# Redesigning a nanobody against a Bacteroides DUF3127 protein

Our target was a DUF3127 domain-containing protein from Bacteroides.

Target sequence: MGHCDVTLYDNRILGAGLKVIVTFAYKYKGKKLTEISSSNVTMNTQVGFPAYWVEKVNHFEIENDNVIHYQVEGYLRQKGEVGSAVAEIDVAYINKDDRVCPQELQ

Starting nanobody, numbered sequentially along its chain: QVQLVETGGGSVQAGDSLTLSCAASERLSNFIMVGWYRQVPGKEREPVAALMTLVGTAFYADSVEGRFTISRDNAKNTMYLRMSSLKPEDTAVYYCAAIVLRPGFILNAYWGQGTQVTVSS

Backbone model:
């Protein structure tokens, strides 16, 4: 059982930054992937720039027995509330179609 | 382009209050977020308080919750940080910050020059 983190978004203009990471949980035998059991997108929460992930697409597949081919699309959204007033705004768009080879399989 | 000027820093005793001001060169409604950060030498700049300008929602770091209040005066293009029950660990350079969201999800951050706050035991 292995885990692989891929940084999808990293905005350093806010000091410590705002990051969005996808984590793949997977099984392997020798140097070959046998299963991708989950794909979980997380982000660090920041007081100076509070936002949350709004997922549109999260697709993944095993490619060539040793590569995770993923498609992850979504927005970073801010939500503000004061009394009964509510506002939302999308502050970033992430759309990644890319490949990663987990460290154990290299 | 956007200029932010902090004032109000200084030296105080533990338990005192102090209010920081940040004057912006444009309307605060031009920003999606305004806020305050602080930095101790040798450490990374950390967020203290932020205000979502769309509805005025405020956010605070756990270490200052209940003691600090962020506010604004839109007519003066000025934001404030009211700091009460100050502790020596609040000693830092305080920076105001503003975030502009431009078309295409482009975020531009602007920072003030910083103002020193020193809290003695």
């Amino acid at each position: 059982m292995g885990h692989c983190d891929v940084t999808l978004y990293d905005n350093r203009i806010l000091g410590a930054g705002l990051k969005v990471i996808v984590t793949f949980a997977y099984k392997y035998k020798g140097k070959k992937l046998t299963e991708i059991s989950s794909s979980n997108v997380t982000m660090n929460t920041q007081v100076g720039f509070p936002a949350y992930w709004v997922e549109k697409v999260n697709h993944f597949e095993i490619e060539n027995d040793n590569v995770i081919h993923y498609q992850v699309e979504g927005y970073l959204r801010q939500k503000g509330e004061v009394g009964s007033a509510v506002a939302e705004i999308d502050v970033a768009y992430i759309n990644k179609d890319d490949r990663v080879c987990p460290q154990e399989l290299q | 382009q956007v200029q932010l000027v902090e004032t109000g820093g200084g030296s105080v005793q533990a338990g005192d209050s102090l209010t920081l001001s940040c004057a912006a060169s444009e309307r605060l409604s031009n920003f999606i977020m305004v806020g305050w950060y602080r930095q101790v030498p040798g450490k990374e700049r950390e967020p203290v308080a932020a205000l979502m300008t769309l509805v005025g929602t405020a956010f605070y770091a756990d270490s200052v919750e209940g003691r600090f209040t962020i506010s604004r005066d839109n007519a003066k293009n000025t934001m404030y940080l009211r700091m009460s029950s100050l502790k020596p660990e609040d000693t830092a350079v305080y920076y105001c910050a503003a975030i502009v969201l431009r078309p295409g999800f482009i975020l531009n951050a602007y920072w003030g020059q910083g103002t020193q706050v020193t809290v003695s035991s």

Every complex described here was modelled, so structures and binding outcomes alike were predictions rather than measurements.

## Round 1

We began with two changes in the binder's CDR2, Met52 to Phe and Thr57 to Lys, and the modelled interaction got weaker. Met52 had lain along target Gln78, Lys79 and Gly80, whereas the new ring met target Phe49 and Pro50. Thr57 had hydrogen-bonded to the backbone of target Glu81, but the lysine found no lasting partner. The binder also shifted, and its Ile32 and Met33 lost target Phe49, perhaps because the rigid ring needed more room. The starting sequence remained the working design.

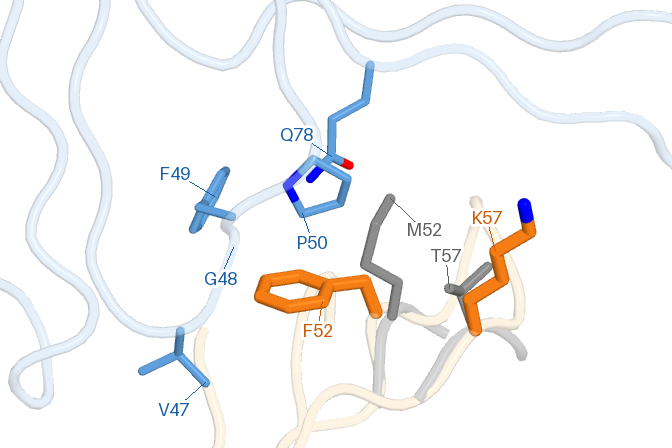
Binder Met52 to Phe and Thr57 to Lys (old side chains gray, new orange) near target Phe49, Pro50 and Gln78 (blue), with the old binder laid onto the new pose. In every panel, a dashed line is a polar contact in that particular model; only those that persist from model to model count as bonds in the text.

## Round 2

In the binder's CDR3, Phe105 to Leu with Leu107 to Phe was predicted to impair binding severely. Look at what Phe105 had been doing: its ring spread across target Tyr75 and the strand from Asp90 to Tyr93. Leu107, meanwhile, had leaned against target Phe49. The variant could not be placed reliably, so we could only suspect that leucine was a poor substitute for that broad ring.

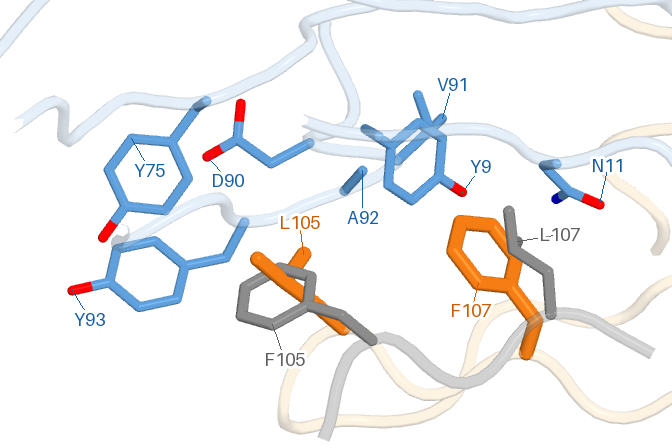
Binder Phe105 to Leu and Leu107 to Phe, with target Tyr9, Asn11, Tyr75 and Asp90 through Tyr93.

## Round 3

Back in the binder's CDR2, Thr57 to Lys came with Phe59 to Asn, and the modelled interface improved. Position 57 traded its hydrogen bond to target Glu81 for contact with target Val82, plausibly through lysine's long hydrocarbon stem. Phe59 had rested on target Pro50, while the smaller asparagine only grazed that proline and neighbouring Val47.

Those contacts did not readily explain the gain. Notice, too, that the same lysine had found no partner in round 1, so its surroundings seemed to matter. Both changes entered the working design.

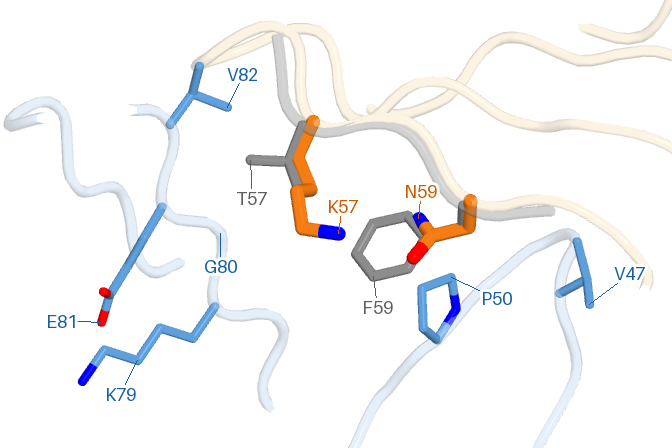
Binder Thr57 to Lys and Phe59 to Asn, with target Val47, Pro50, Glu81 and Val82.

## Round 4

Ile99 to Leu and Phe105 to Met, both in the binder's CDR3, were predicted to be strongly deleterious together. Each position kept its target partners: Leu14 and Phe49 for 99, and Tyr75 and Asp90 through Tyr93 for 105. Elsewhere, however, binder Met33 lost target Phe49 and Gln78. Reaching the same residues with another hydrophobic side chain was apparently not enough, and precise shape probably counted.

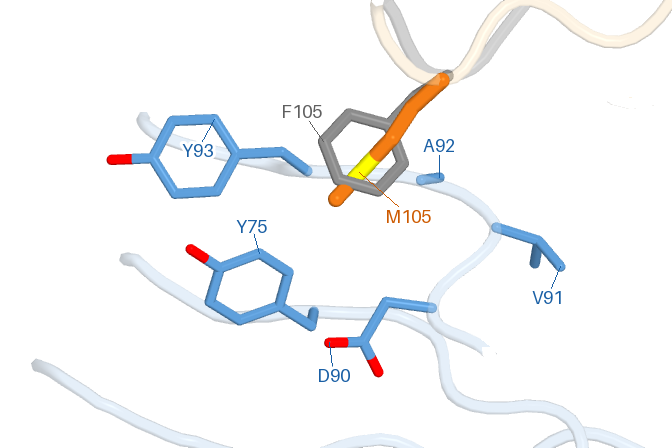
Binder Phe105 to Met beside target Tyr75 and Asp90 through Tyr93.

## Round 5

With binder Met33 to Ala in CDR1 and Leu101 to Arg in CDR3, the modelled interaction got much weaker. Met33 had reached target Phe49 and Gln78, and Leu101 had sat against target Ile89 and Val91. No dependable binding geometry emerged. Chemically, alanine gave up reach while arginine brought charge to a greasy patch, and either could have been responsible.

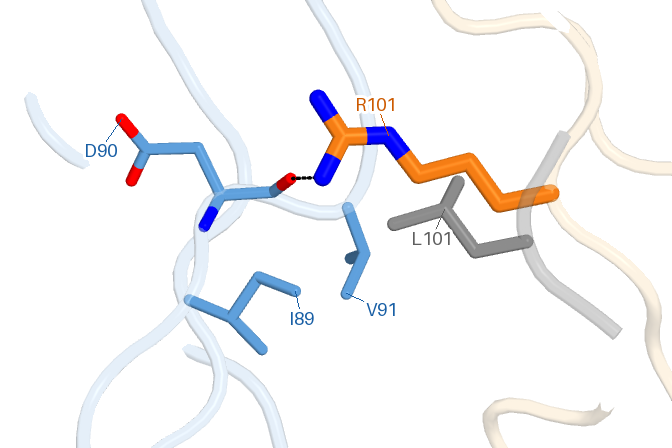
Binder Leu101 to Arg near target Ile89, Asp90 and Val91.

## Round 6

Next came Leu101 to Lys and Phe105 to Leu in the binder, and the modelled interface deteriorated sharply. Between them, the original CDR3 residues had covered the target strand from Ile89 to Tyr93. The variant's position was too uncertain to read contacts from, but adding a charge and removing a ring may have undermined that whole nonpolar stretch.

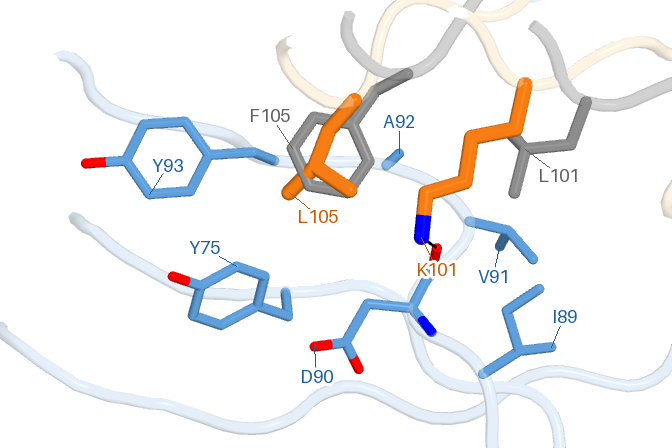
Binder Leu101 to Lys and Phe105 to Leu, with target Tyr75 and Ile89 through Tyr93.

## Round 7

Changing binder Asn59 to Arg in CDR2 and Asn108 to Ser in CDR3 was predicted to be harmful. Arginine made fuller contact with target Pro50 than asparagine had, and position 108 merely brushed target Ile13 both before and after. The contacts left this loss unexplained, and the working design kept both asparagines.

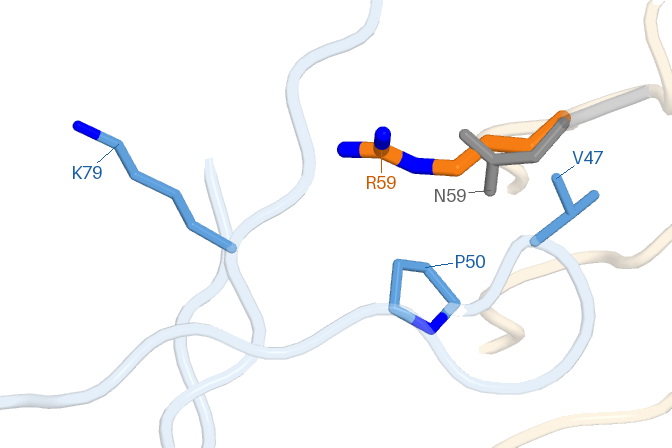
Binder Asn59 to Arg beside target Val47, Pro50 and Lys79.

## Round 8

The binder then took Ala50 to Glu in CDR2 and Ala109 to His in CDR3, a pair predicted to impair binding greatly. Ala50 had nestled against target Gly48, and Ala109 against target Ile13. The new complex was not modelled with confidence. An alanine facing a glycine suggested a close approach, with little room for a charged glutamate, although the histidine could also have contributed.

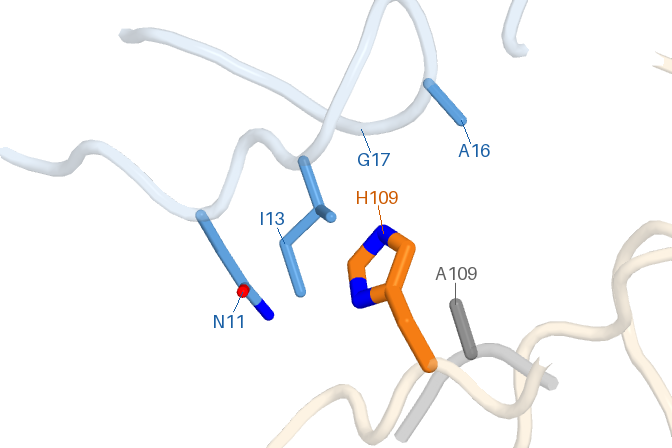
Binder Ala109 to His near target Asn11, Ile13, Ala16 and Gly17.

## Round 9

When binder Met33 to Ala was paired with Phe105 to Tyr, the modelled interaction became far weaker. Alanine still touched target Phe49 but no longer reached Gln78, while tyrosine kept all of phenylalanine's partners. Although some contacts appeared elsewhere, binder Val55 lost target Ala85 and Val86, and binder Lys57 lost target Val82. The cost might have come from the shortened side chain, the added hydroxyl, or both.

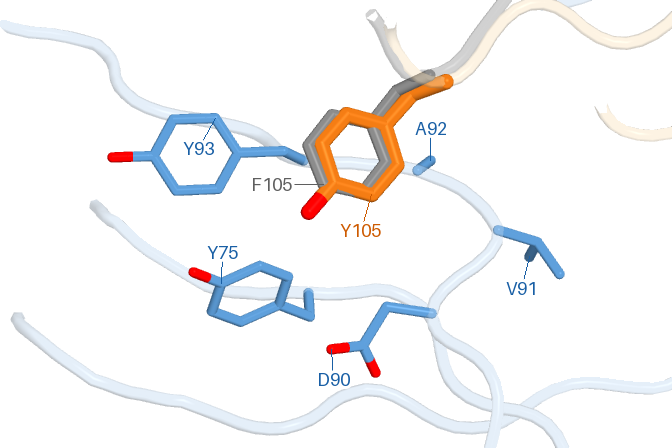
Binder Phe105 to Tyr beside target Tyr75 and Asp90 through Tyr93.

## Round 10

Binder Met33 to Asn, together with Ala109 to Met, was predicted to be beneficial. Asparagine stayed against target Phe49 and turned a simple contact with target Gln78 into a hydrogen bond, a natural pairing for two amides. Where Ala109 had reached only target Ile13, the longer, flexible methionine extended along that loop to Leu14 and Gly15.

Binder Leu107 and Trp111 also gained contact with the loop, while binder Met52 lost target Gly80. Either the hydrogen bond or the wider nonpolar coverage could have supplied the gain. Both changes joined Lys57 and Asn59 in the working design.

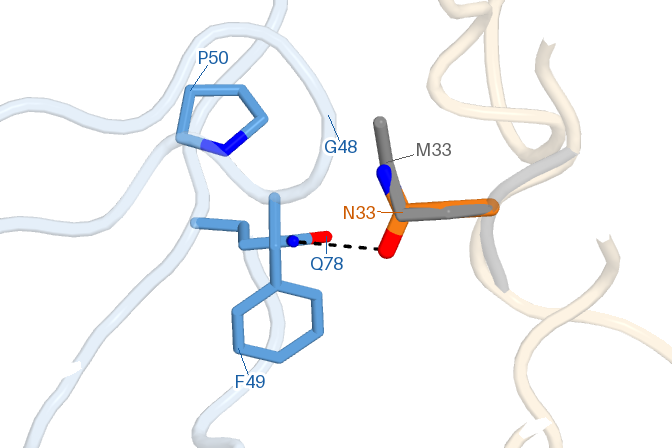
Binder Met33 to Asn among target Gly48, Phe49, Pro50 and Gln78.

## Round 11

With Asn59 to Phe and Ile99 to Gln in the binder, the modelled interface deteriorated badly. Asn59 had only skimmed the target, whereas Ile99 had sat against its hydrophobic Leu14 and Phe49. No trustworthy arrangement was found for the variant. Since the starting design had accommodated Phe59, a polar amide at 99 seemed the likelier cause.

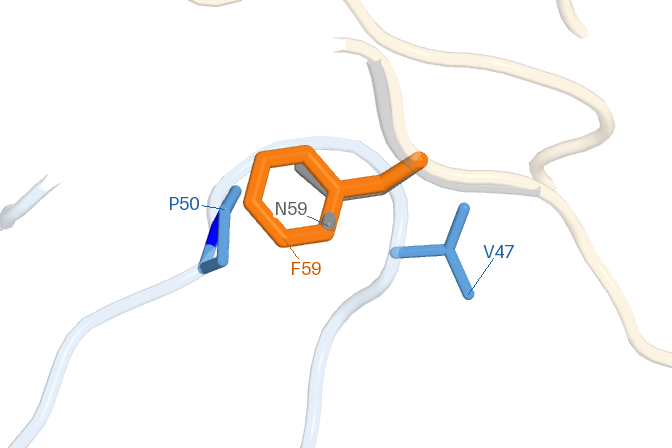
Binder Asn59 to Phe near target Val47 and Pro50, with the variant laid onto the earlier design's pose.

## Round 12

Lys57 to Met and Asn59 to Phe, in the binder's CDR2, were predicted to be roughly neutral. Methionine touched target Gly80 and Val82 just as lysine had in the working design, hinting that the charge was dispensable. Phenylalanine settled back onto target Pro50, and other contacts came and went. The working design stayed as it was, and the result strengthened the suspicion about binder Gln99 in round 11.

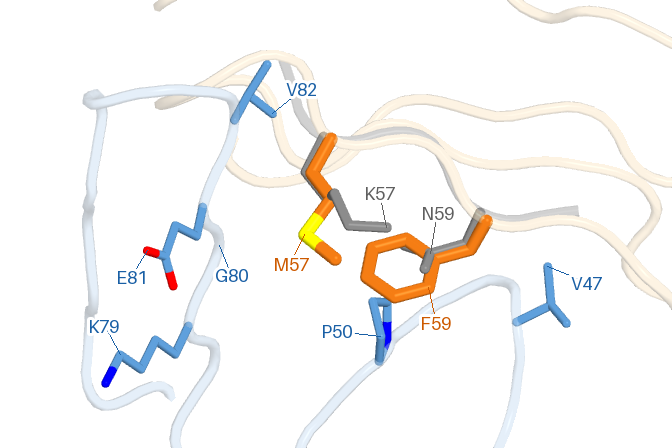
Binder Lys57 to Met and Asn59 to Phe, with target Val47, Pro50, Gly80 and Val82.

## Round 13

After binder Asn33 to Gln and Phe105 to Tyr, the modelled interaction got weaker. Glutamine kept both the contact with target Phe49 and the hydrogen bond to Gln78, and it added a bond to the backbone of target Gly48. Tyrosine retained the old ring's neighbours. So the contacts gave no clear reason, though partly burying a hydroxyl or ordering a longer side chain might have carried a cost.

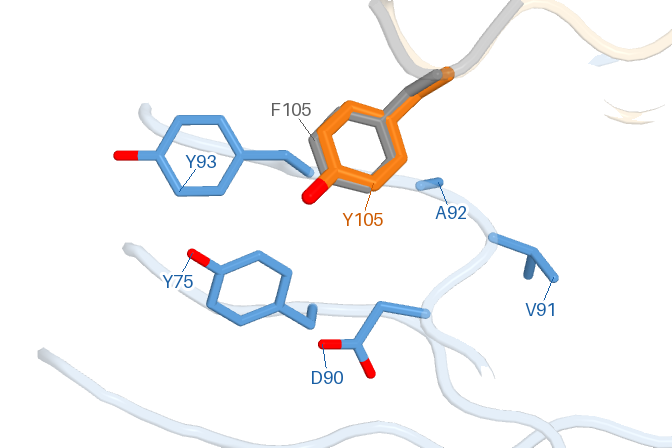
Binder Phe105 to Tyr, shown with target Tyr75 and Asp90 through Tyr93.

## Round 14

The combination of binder Val55 to His in CDR2 and Met109 to Ile in CDR3 was predicted to be very harmful. Valine had fitted against target Gly80 and Ala85 through Ala87. Histidine hydrogen-bonded to the target backbone at Gly80 and Ala87, but its binder neighbours Met52, Leu54 and Lys57 all lost contacts, suggesting crowding. Isoleucine kept target Ile13 without reaching Leu14 or Gly15. The new hydrogen bonds apparently could not repay the lost packing.

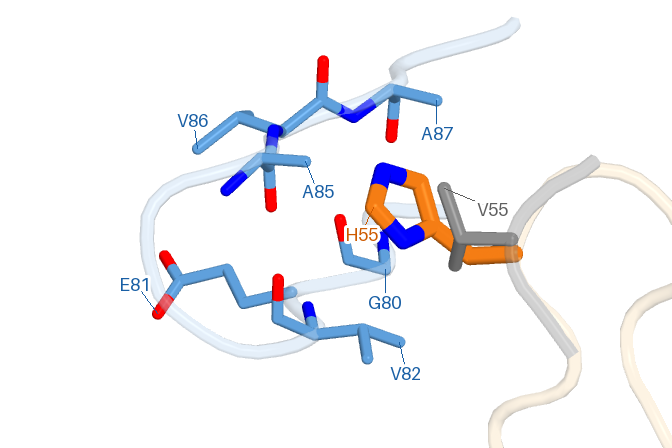
Binder Val55 to His beside target Gly80 through Val82 and Ala85 through Ala87.

## Round 15

Ile99 to Leu and Phe105 to Thr in the binder made the modelled interaction much weaker. Ile99 had engaged target Leu14 and Phe49, and Phe105 the surface around target Tyr75 and Tyr93. Unlike the round 4 variant, which also carried Leu99, this one had no convincing placement. Small, polar threonine probably covered that surface less well than even methionine.

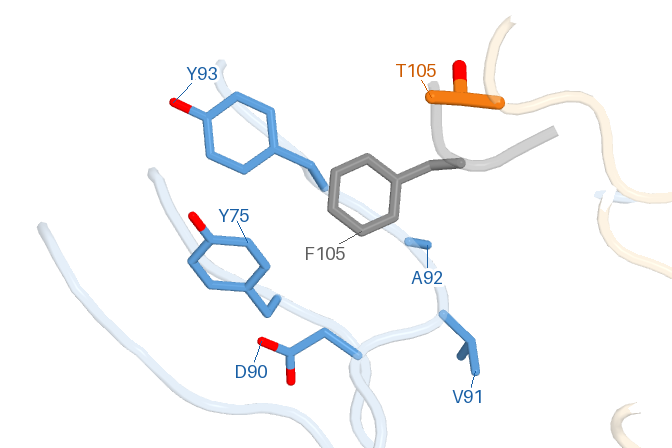
Binder Phe105 to Thr near target Tyr75 and Asp90 through Tyr93, with the variant laid onto the earlier design's pose.

## Round 16

Binder Asn33 to Pro with Ile99 to Tyr was predicted to be highly deleterious. Both positions left target Phe49, and the hydrogen bond to target Gln78 disappeared. The nanobody adopted a different pose, with both new residues against target Asn11 and Ile13. Proline lacked asparagine's side-chain amide, and tyrosine may have been too bulky for the original site.

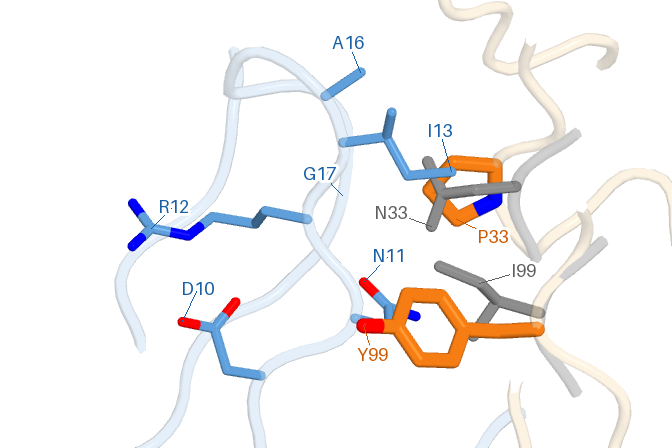
Binder Asn33 to Pro and Ile99 to Tyr near target Asn11, Ile13, Ala16 and Gly17, with the old binder laid onto the new pose.

## Round 17

Changing binder Val55 to Thr and Ile99 to Phe was predicted to impair binding severely. Threonine, similar to valine in shape but more polar, kept most of its target partners and lost Ala85. Phenylalanine held target Phe49 but lost Leu14, and binder Leu107, Met109 and Trp111 also lost contacts with target Leu14 or Gly15. The larger ring may have pushed that loop away, though its effect was not isolated.

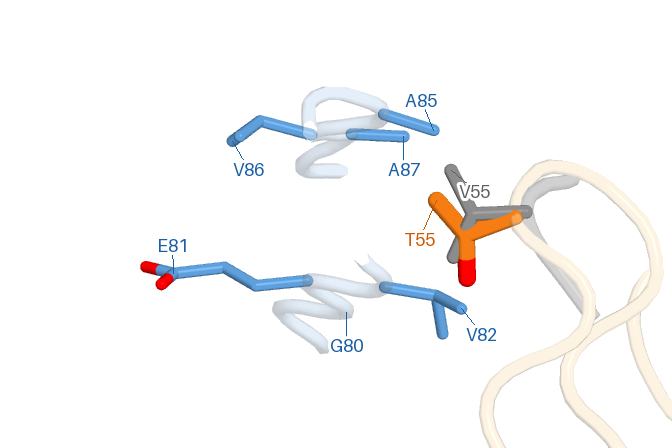
Binder Val55 to Thr beside target Gly80 through Val82 and Ala85 through Ala87.

## The final design and what this target wanted

The best design was the one from round 10, with a confidently modelled interface and better predicted binding than the start. It carried Met33 to Asn, Thr57 to Lys, Phe59 to Asn and Ala109 to Met.

Final sequence: QVQLVETGGGSVQAGDSLTLSCAASERLSNFINVGWYRQVPGKEREPVAALMTLVGKANYADSVEGRFTISRDNAKNTMYLRMSSLKPEDTAVYYCAAIVLRPGFILNMYWGQGTQVTVSS

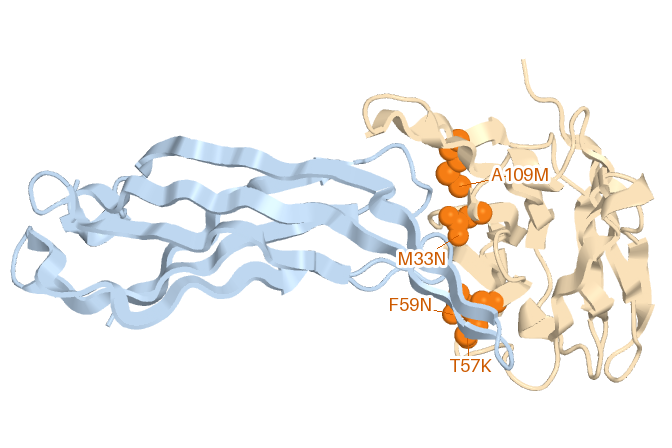
The whole final complex, with the target pale blue, the binder pale orange and side chains that differ from the start as orange spheres.

So what should you take away? Changes always came in pairs, so lessons about single positions remained inferences. Above all, the predictions favored a precisely shaped hydrophobic CDR3 in the binder: Ile99 and Leu107 against target Leu14 and Phe49, Leu101 against target Ile89 and Val91, and Phe105 across target Tyr75 and Asp90 through Tyr93.

Around that core, they favored a short amide at binder position 33 to bond with target Gln78, and a long, flexible nonpolar side chain at 109 to follow target Ile13 through Gly15. Small nonpolar residues seemed to suit binder positions 50 and 55. Positions 57 and 59 allowed more choice, with lysine plus asparagine faring about as well as methionine plus phenylalanine.

The predictions argued against charge at binder positions 50, 59 and 101, against polar residues at 55, and against every tested replacement of Ile99 or Phe105, however conservative. They favored an added hydrogen bond only when the hydrophobic fit was preserved, and even then not always.